# Side-chain replacements in a minibinder against a Euzebya TfoX domain

A phenylalanine in a loop between two strands is the most distinctive residue of the binding site on the TfoX N-terminal domain-containing protein from Euzebya. Beside it lie methionine-rich strands and a second loop bearing histidine, arginine and methionine. The binder is a helical protein of 75 residues.

Target sequence: MGEKGARLTADATARAEQLVEEWQPLGPVTSKKMFGGHGIFHDGSMFGMVDSKADVFLKARGEDSRVFEDAGSTKHGRMPYWSVPPTVADDEALLREWAQHAIDGIDR

Starting binder sequence: SEEEEEEAKKIMRELIEEFEELLRRNPSEEVRMFLKELEWYEDNAGEDLYEAVIAFAQMAMEELLEEIERERERQ

Here is the predicted structure of the unmutated complex.
Amino acid sequence: MGEKGARLTADATARAEQLVEEWQPLGPVTSKKMFGGHGIFHDGSMFGMVDSKADVFLKARGEDSRVFEDAGSTKHGRMPYWSVPPTVADDEALLREWAQHAIDGIDR
Amino acid sequence: SEEEEEEAKKIMRELIEEFEELLRRNPSEEVRMFLKELEWYEDNAGEDLYEAVIAFAQMAMEELLEEIERERERQ
């Protein structure tokens, strides 16, 4: 099984579905397929992404991005979406806290 | 802001040009489909979604380029 070099869209779909289910306590969270990955929305506003490799990114601008920078996250491209380090991504409770942080900053 | 919108549009245009060049040099159905998707969002996405589209398309481009580079190294 090629874990790299091949697109892993089935794993990305499973990850996106898992996050949508786990993040329901944060409000109405949904997902939509985009470019082989999934956009993650709260009440119709996108705040997160699962790429084709099933890696998670969360939206942050301005001062909100400090949490990401301090943790060693990197911004993907030039847009306000930041990688989530494995230590956070693999911890359900911590990842939910980071997702809430992103949701809180949607309008900023 | 108008400045952020103009920058995002410039980035979107540059990205479309990059996908067009990638398709010319490495024809594939996957690249073609992503280019069509990107062009559709260029015409149809609202401001808030526009940034997300750019980020997704950049990820897709990076993944495609990594695959091409690995193929080249095997040859």

All structures here are models, and every gain, loss or retention of binding is calculated, not measured. Each step is compared with the parent sequence, the best design up to that point.

## The Phe35 loop and the face of helix 3

The first step combines leucine 38 to threonine, valine 53 to leucine and glutamate 67 to aspartate. Binder Leu38 and Val53 both rest against target Phe35, while Glu67 grazes target Ala6. Predicted binding is greatly reduced, and the variant is dropped. No reliable bound arrangement emerges. A disturbed fit around Phe35 is plausible, but no single replacement can be blamed.

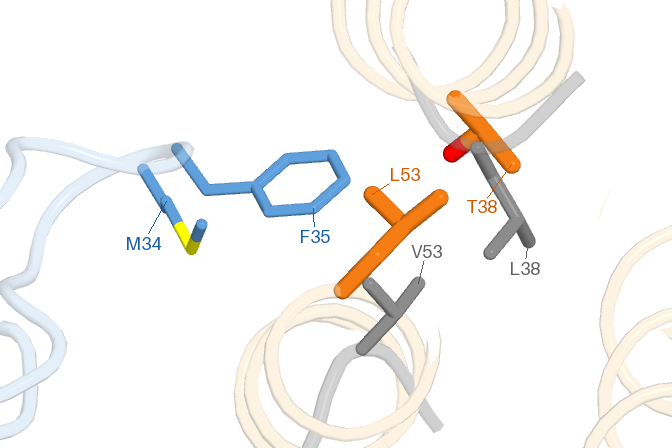
Valine 53 to leucine and leucine 38 to threonine near target Met34 and Phe35, with old side chains gray, new ones orange and target residues blue. Only one of the repeated predictions is pictured each time, with dashes for its possible hydrogen bonds; only those that persist from model to model count as bonds in the text.

Tyrosine 41 to leucine, glutamate 51 to serine and valine 53 to isoleucine come next. Binder Tyr41 contacts target Met34 and Phe35, and Val53 also meets Phe35. Binder Glu51 forms a salt bridge with target Arg61 and lies against Met79 and Pro80. The set is strongly disfavored by the calculation and is discarded. The binder again cannot be placed with confidence; losing an aromatic ring, losing a charge or crowding position 53 could each contribute.

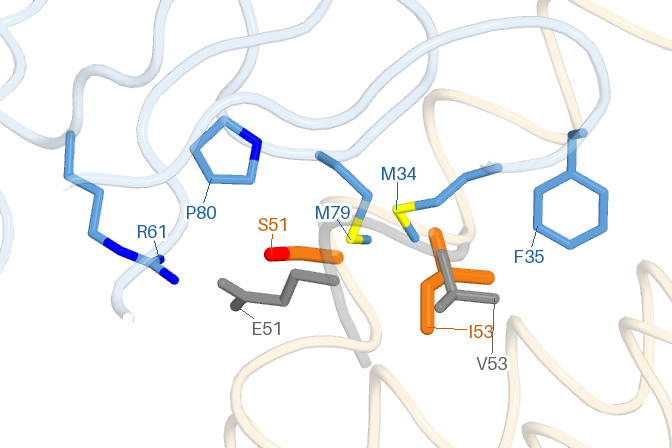
Glutamate 51 to serine and valine 53 to isoleucine, overlaid on the earlier pose, with target Met34, Phe35, Arg61, Met79 and Pro80.

Isoleucine 54 to glutamate changes a binder residue that leans on target Met79. This replacement is predicted to impair binding severely, so Ile54 stays. The model yields no dependable complex. A carboxylate is costly to remove from water and probably suits this nonpolar contact poorly.

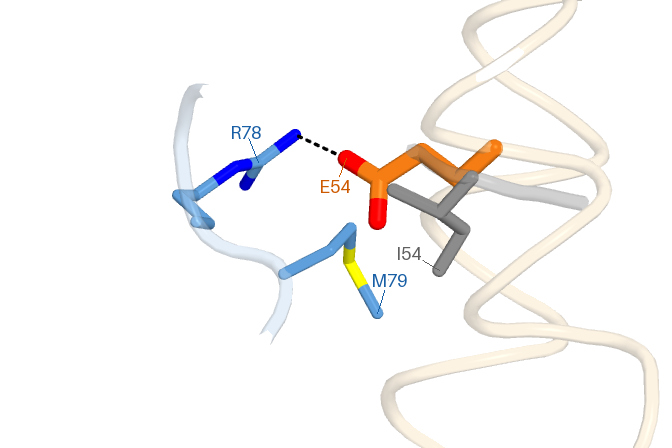
Isoleucine 54 to glutamate beside target Arg78 and Met79.

Alanine 57 to serine alters another binder contact with target Phe35. Predicted binding is essentially unchanged, and the parent sequence stands. Serine still meets the ring, apparently being small enough for the same space.

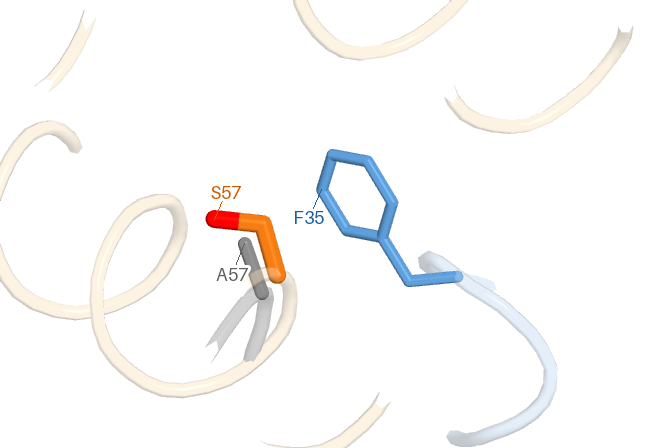
Alanine 57 to serine beside target Phe35.

## Charged positions on helix 3

Arginine 70 to glutamine involves a binder residue that only brushes target Ala6. The calculation shows no clear preference, and Arg70 is retained. Glutamine makes a similarly faint contact with target Lys4, as suits a peripheral position. A new backbone hydrogen bond from binder Ala55 to target His76 brings no evident benefit.

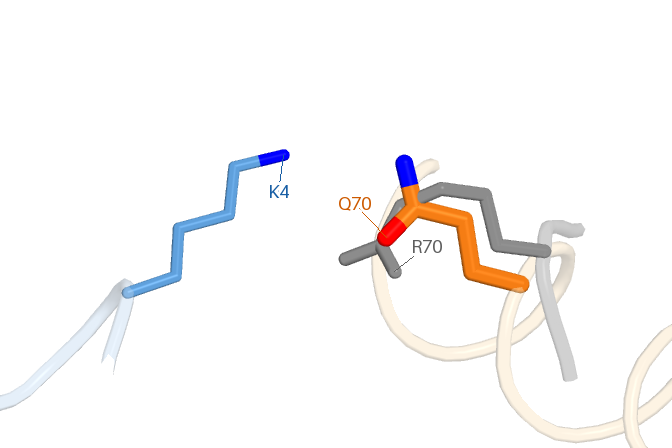
Arginine 70 to glutamine near target Lys4, with the old binder overlaid on the new pose.

Glutamate 51 to aspartate shortens the binder side chain that pairs with target Arg61 and touches Met79 and Pro80. Predicted binding stays about level, and the replacement is not adopted. Aspartate keeps all of these contacts, suggesting that either acid can reach the arginine.

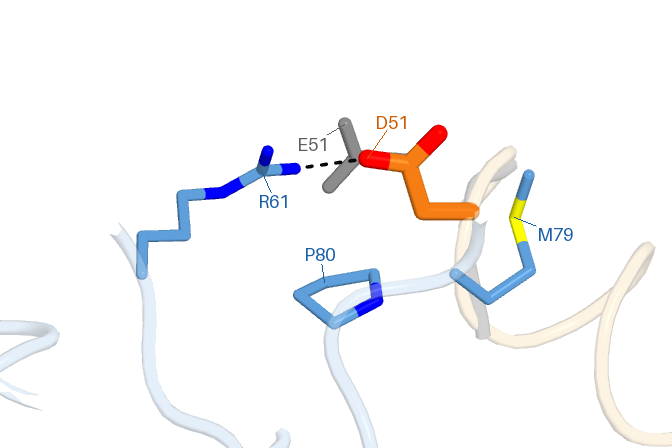
Glutamate 51 to aspartate with target Arg61, Met79 and Pro80.

## Helices 1 and 2

Phenylalanine 34 to tyrosine adds a hydroxyl to a binder ring lying against target Phe35. The replacement is computed to be favorable and enters the parent sequence. Tyrosine preserves the ring contact. Elsewhere, binder Glu7 gains a salt bridge with target Arg78, and binder Glu63 no longer sits close to the like charge of target Asp51. A small shift in pose may be responsible, since the local contact alone does not explain the gain.

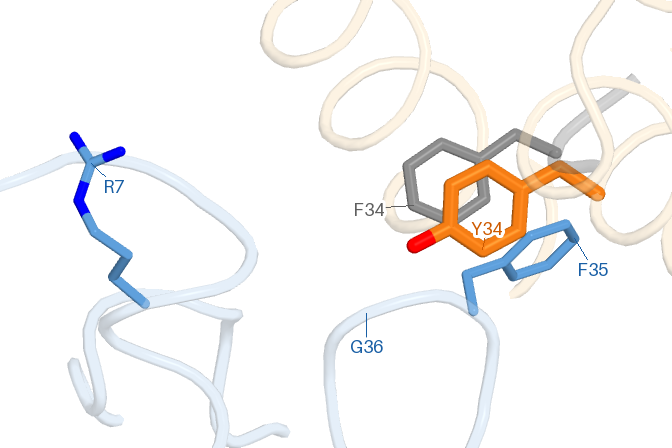
Phenylalanine 34 to tyrosine with target Arg7, Phe35 and Gly36.

Glutamate 6 to arginine reverses a charge on binder helix 1, at a position with no persistent target contact. Predicted binding is about the same, leaving Glu6 in place. Arginine finds no partner either, which probably explains the indifference.

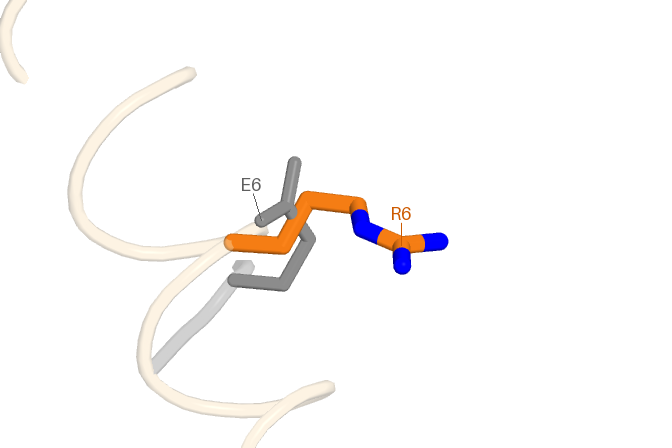
Glutamate 6 to arginine, with no target residue close enough to be drawn.

Glutamate 37 to leucine affects a binder residue that lies against target Phe35 and hydrogen-bonds to its backbone. Predicted binding is reduced, and the parent sequence keeps glutamate. Leucine touches the ring but cannot make the hydrogen bond, and binder Leu49 loses contact with target Met46. Nonpolar contact alone seems insufficient at position 37.

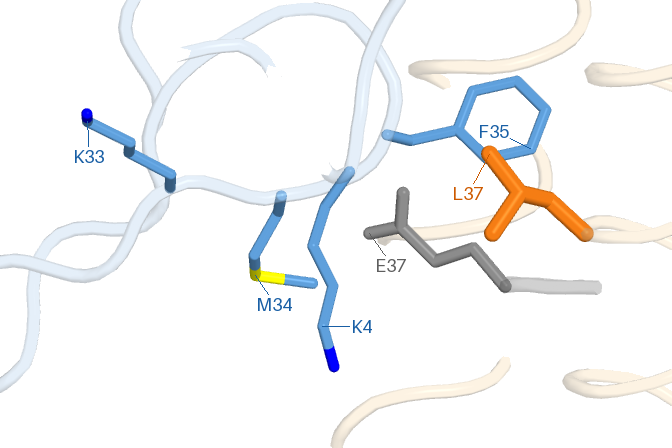
Glutamate 37 to leucine with target Lys4, Lys33, Met34 and Phe35.

## The central strands and their surroundings

Phenylalanine 56 to methionine changes a binder residue at the heart of the site, surrounded by target Met34, Phe35, Gly37, His38, Gly39, Met46 and Met49. It is predicted to improve binding and is carried forward. Methionine reaches the same residues, and its flexible chain may fit this glycine-lined surface better than a rigid ring.

Contacts around it also shift. Binder Tyr34 now hydrogen-bonds to the target Phe35 backbone, binder Tyr41 reaches target Lys32, and binder Glu51 pairs with target Lys59. A few others lapse, including the salt bridge from binder Glu7 to target Arg78.

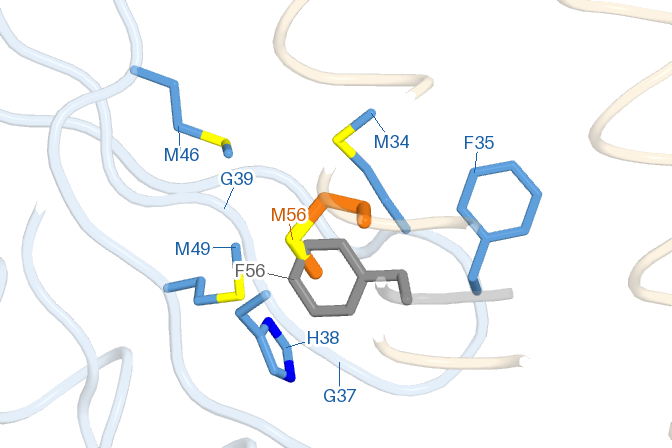
Phenylalanine 56 to methionine among target Met34, Phe35, Gly37, His38, Gly39, Met46 and Met49.

Glutamate 37 to glutamine neutralizes a binder side chain that now contacts target Met34 as well as Phe35 and its backbone. This is computed to be unfavorable and is set aside. Glutamine retains the hydrogen bond and the Phe35 contact, though not the one with Met34. The hydrogen bond is therefore not the whole explanation, and the negative charge may matter beside this lysine-bearing strand.

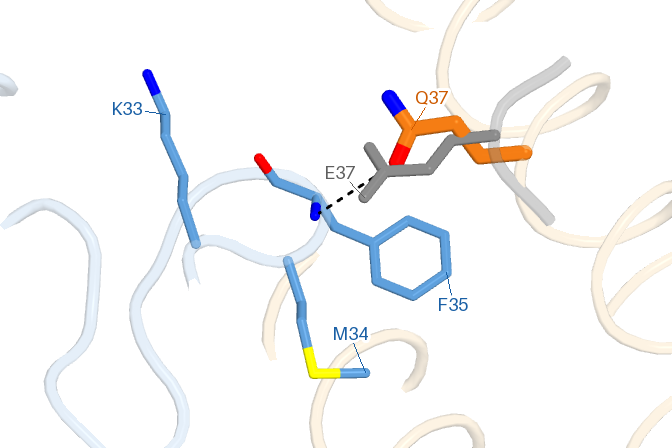
Glutamate 37 to glutamine with target Lys33, Met34 and Phe35.

## The border of the site

Glutamate 66 to isoleucine replaces the binder's salt-bridge partner for target Lys53. The effect on predicted binding is negligible, and the parent sequence is kept. Isoleucine has no lasting target contact, and binder Glu62 loses a hydrogen bond to target His76. Such polar links at the rim probably contribute little because water competes for them.

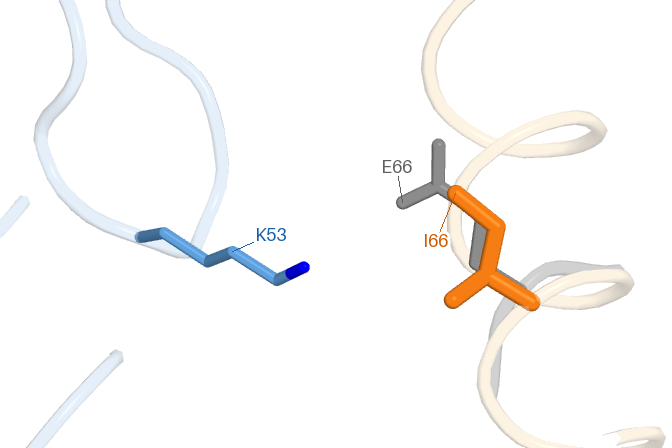
Glutamate 66 to isoleucine near target Lys53.

Glutamine 58 to tyrosine enlarges a binder residue resting on target Arg78 and Met79. The calculation rates the two about equally, so glutamine remains. Tyrosine meets the same pair, suggesting that there is room for a ring but little to gain from it.

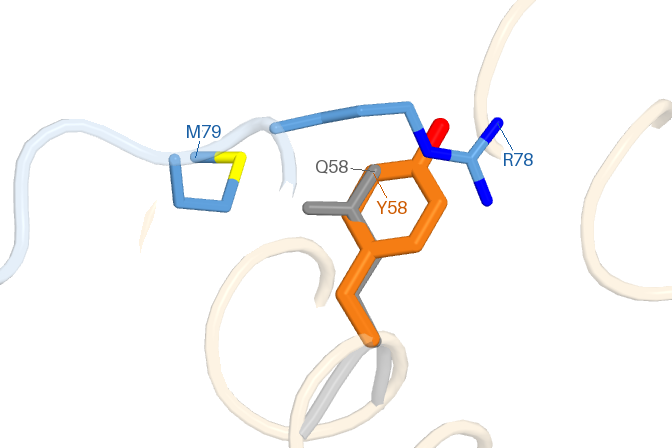
Glutamine 58 to tyrosine beside target Arg78 and Met79.

Glutamate 37 to phenylalanine returns to the binder position that touches target Met34 and hydrogen-bonds to the Phe35 backbone. Predicted binding falls sharply, and the variant is rejected. The new ring contacts Phe35 without the hydrogen bond. Binder Tyr34 loses target Gly36, and binder Tyr41 loses target Lys32 and Met34, despite new contacts from binder Ile11 and Ala60. Bulk probably displaces helix 2, compounding the loss of the carboxylate.

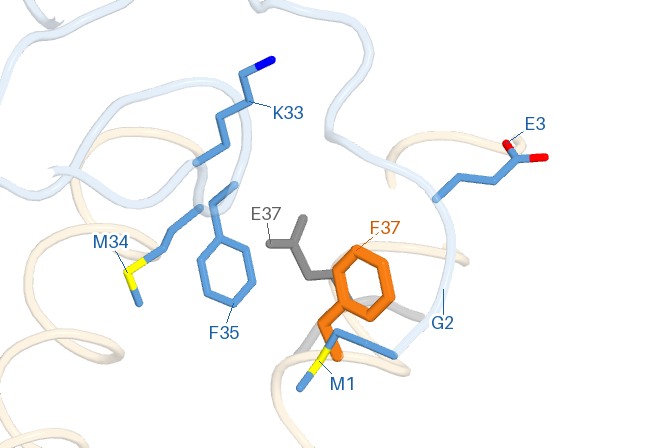
Glutamate 37 to phenylalanine with target Lys33, Met34, Phe35 and the N-terminal residues.

Glutamate 30 to tyrosine alters a binder residue lying against target Met1. The replacement is disfavored by the calculation and is not kept. Tyrosine makes no steady contact, and the distant binder Glu63 loses its contact with target Asp51 and its hydrogen bond to the Ser52 backbone. The pose may shift, although the contacts leave the cause uncertain.

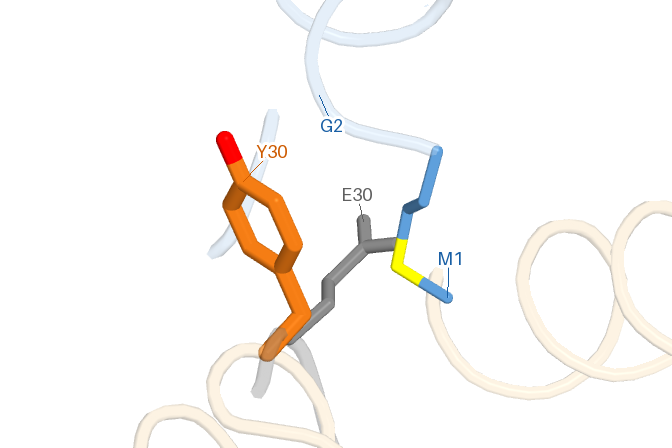
Glutamate 30 to tyrosine near target Met1 and Gly2.

## The Met79 loop and outlying binder positions

Glutamate 7 to arginine, valine 53 to alanine and glutamine 58 to methionine are introduced together. Binder Glu7 has no steady partner, Val53 contacts target Met34 and Phe35, and Gln58 contacts target Arg78 and Met79. Predicted binding is improved, and all three join the parent sequence.

Binder Arg7 remains unpartnered, Ala53 only skims Met34 and Phe35, and Met58 keeps both of its target neighbors. Binder Asp48 and Leu49 gain contacts with target Gly44 and Lys32, respectively, while binder Ala55 eases away from target Met79 and Tyr81. A smaller residue at 53 may let helix 3 settle, and methionine may suit Met79, but no replacement can be credited individually.

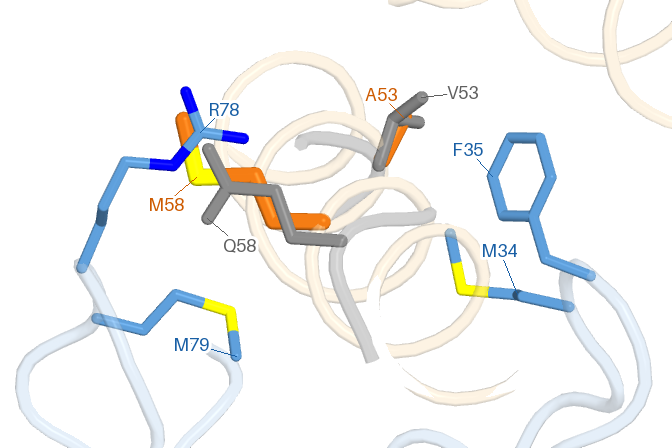
Glutamine 58 to methionine and valine 53 to alanine with target Met34, Phe35, Arg78 and Met79.

Another step combines tyrosine 34 to valine, alanine 55 to tyrosine and methionine 59 to histidine. Binder Tyr34 contacts target Phe35 and Gly36 and hydrogen-bonds to the Phe35 backbone. Binder Ala55 lightly touches target Met46, Met49, Met79 and Tyr81, while Met59 lies among target Met49, Asp51, Phe57, His76 and Met79. Predicted binding is roughly unchanged, and the set is not adopted.

Binder Val34 keeps only the Phe35 contact. Tyr55 hydrogen-bonds to target Arg61 and meets Met79, Pro80 and Tyr81, while binder His59 gives up Met79 but hydrogen-bonds to target Asp51 and His76. Gains and losses may cancel.

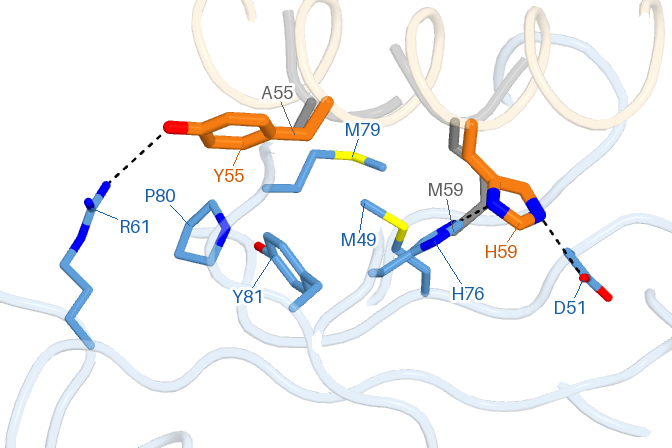
Methionine 59 to histidine and alanine 55 to tyrosine with target Met49, Asp51, Arg61, His76, Met79, Pro80 and Tyr81.

Lysine 36 to aspartate reverses the charge of a binder residue with no regular target contact. The computed outcome is neutral, and Lys36 stays. Aspartate likewise finds no partner, consistent with a position outside the interface.

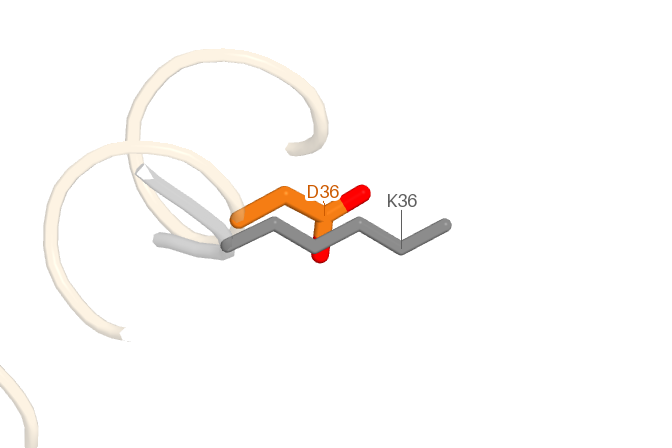
Lysine 36 to aspartate, with no target residue close enough to be drawn.

## The resulting interface

The best design carries Arg7, Tyr34, Ala53, Met56 and Met58. Its predicted binding is far better than that of the starting binder, and its interface is modelled with confidence.

Final binder sequence: SEEEEERAKKIMRELIEEFEELLRRNPSEEVRMYLKELEWYEDNAGEDLYEAAIAMAMMAMEELLEEIERERERQ

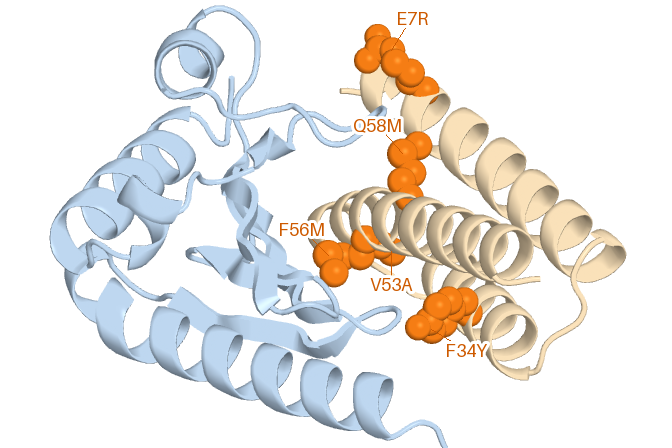
The final complex, with the target pale blue, the binder pale orange and side chains that differ from the start as orange spheres.

The predictions favor a binder that encloses target Phe35 with Tyr34, Glu37, Leu38, Tyr41 and a small residue at 57. Glutamate is preferred at binder position 37, where leucine, glutamine and especially phenylalanine all reduce predicted binding. At the center, methionine is favored over phenylalanine at binder position 56, with Ala52 and Met59 covering the adjoining nonpolar surface.

Toward target Met79, the calculations favor keeping binder Ile54 rather than introducing an acid, and they accept glutamine, tyrosine or methionine at 58. Either acid serves at binder position 51, opposite target Arg61. Alanine at binder position 53 belongs to a favorable combination and larger side chains to unfavorable ones, so added bulk there is best avoided, although that evidence is indirect. At the rim, binder Glu30 is preferred to tyrosine, whereas the replacements tried at binder positions 6, 36, 66 and 70 leave predicted binding much as it was.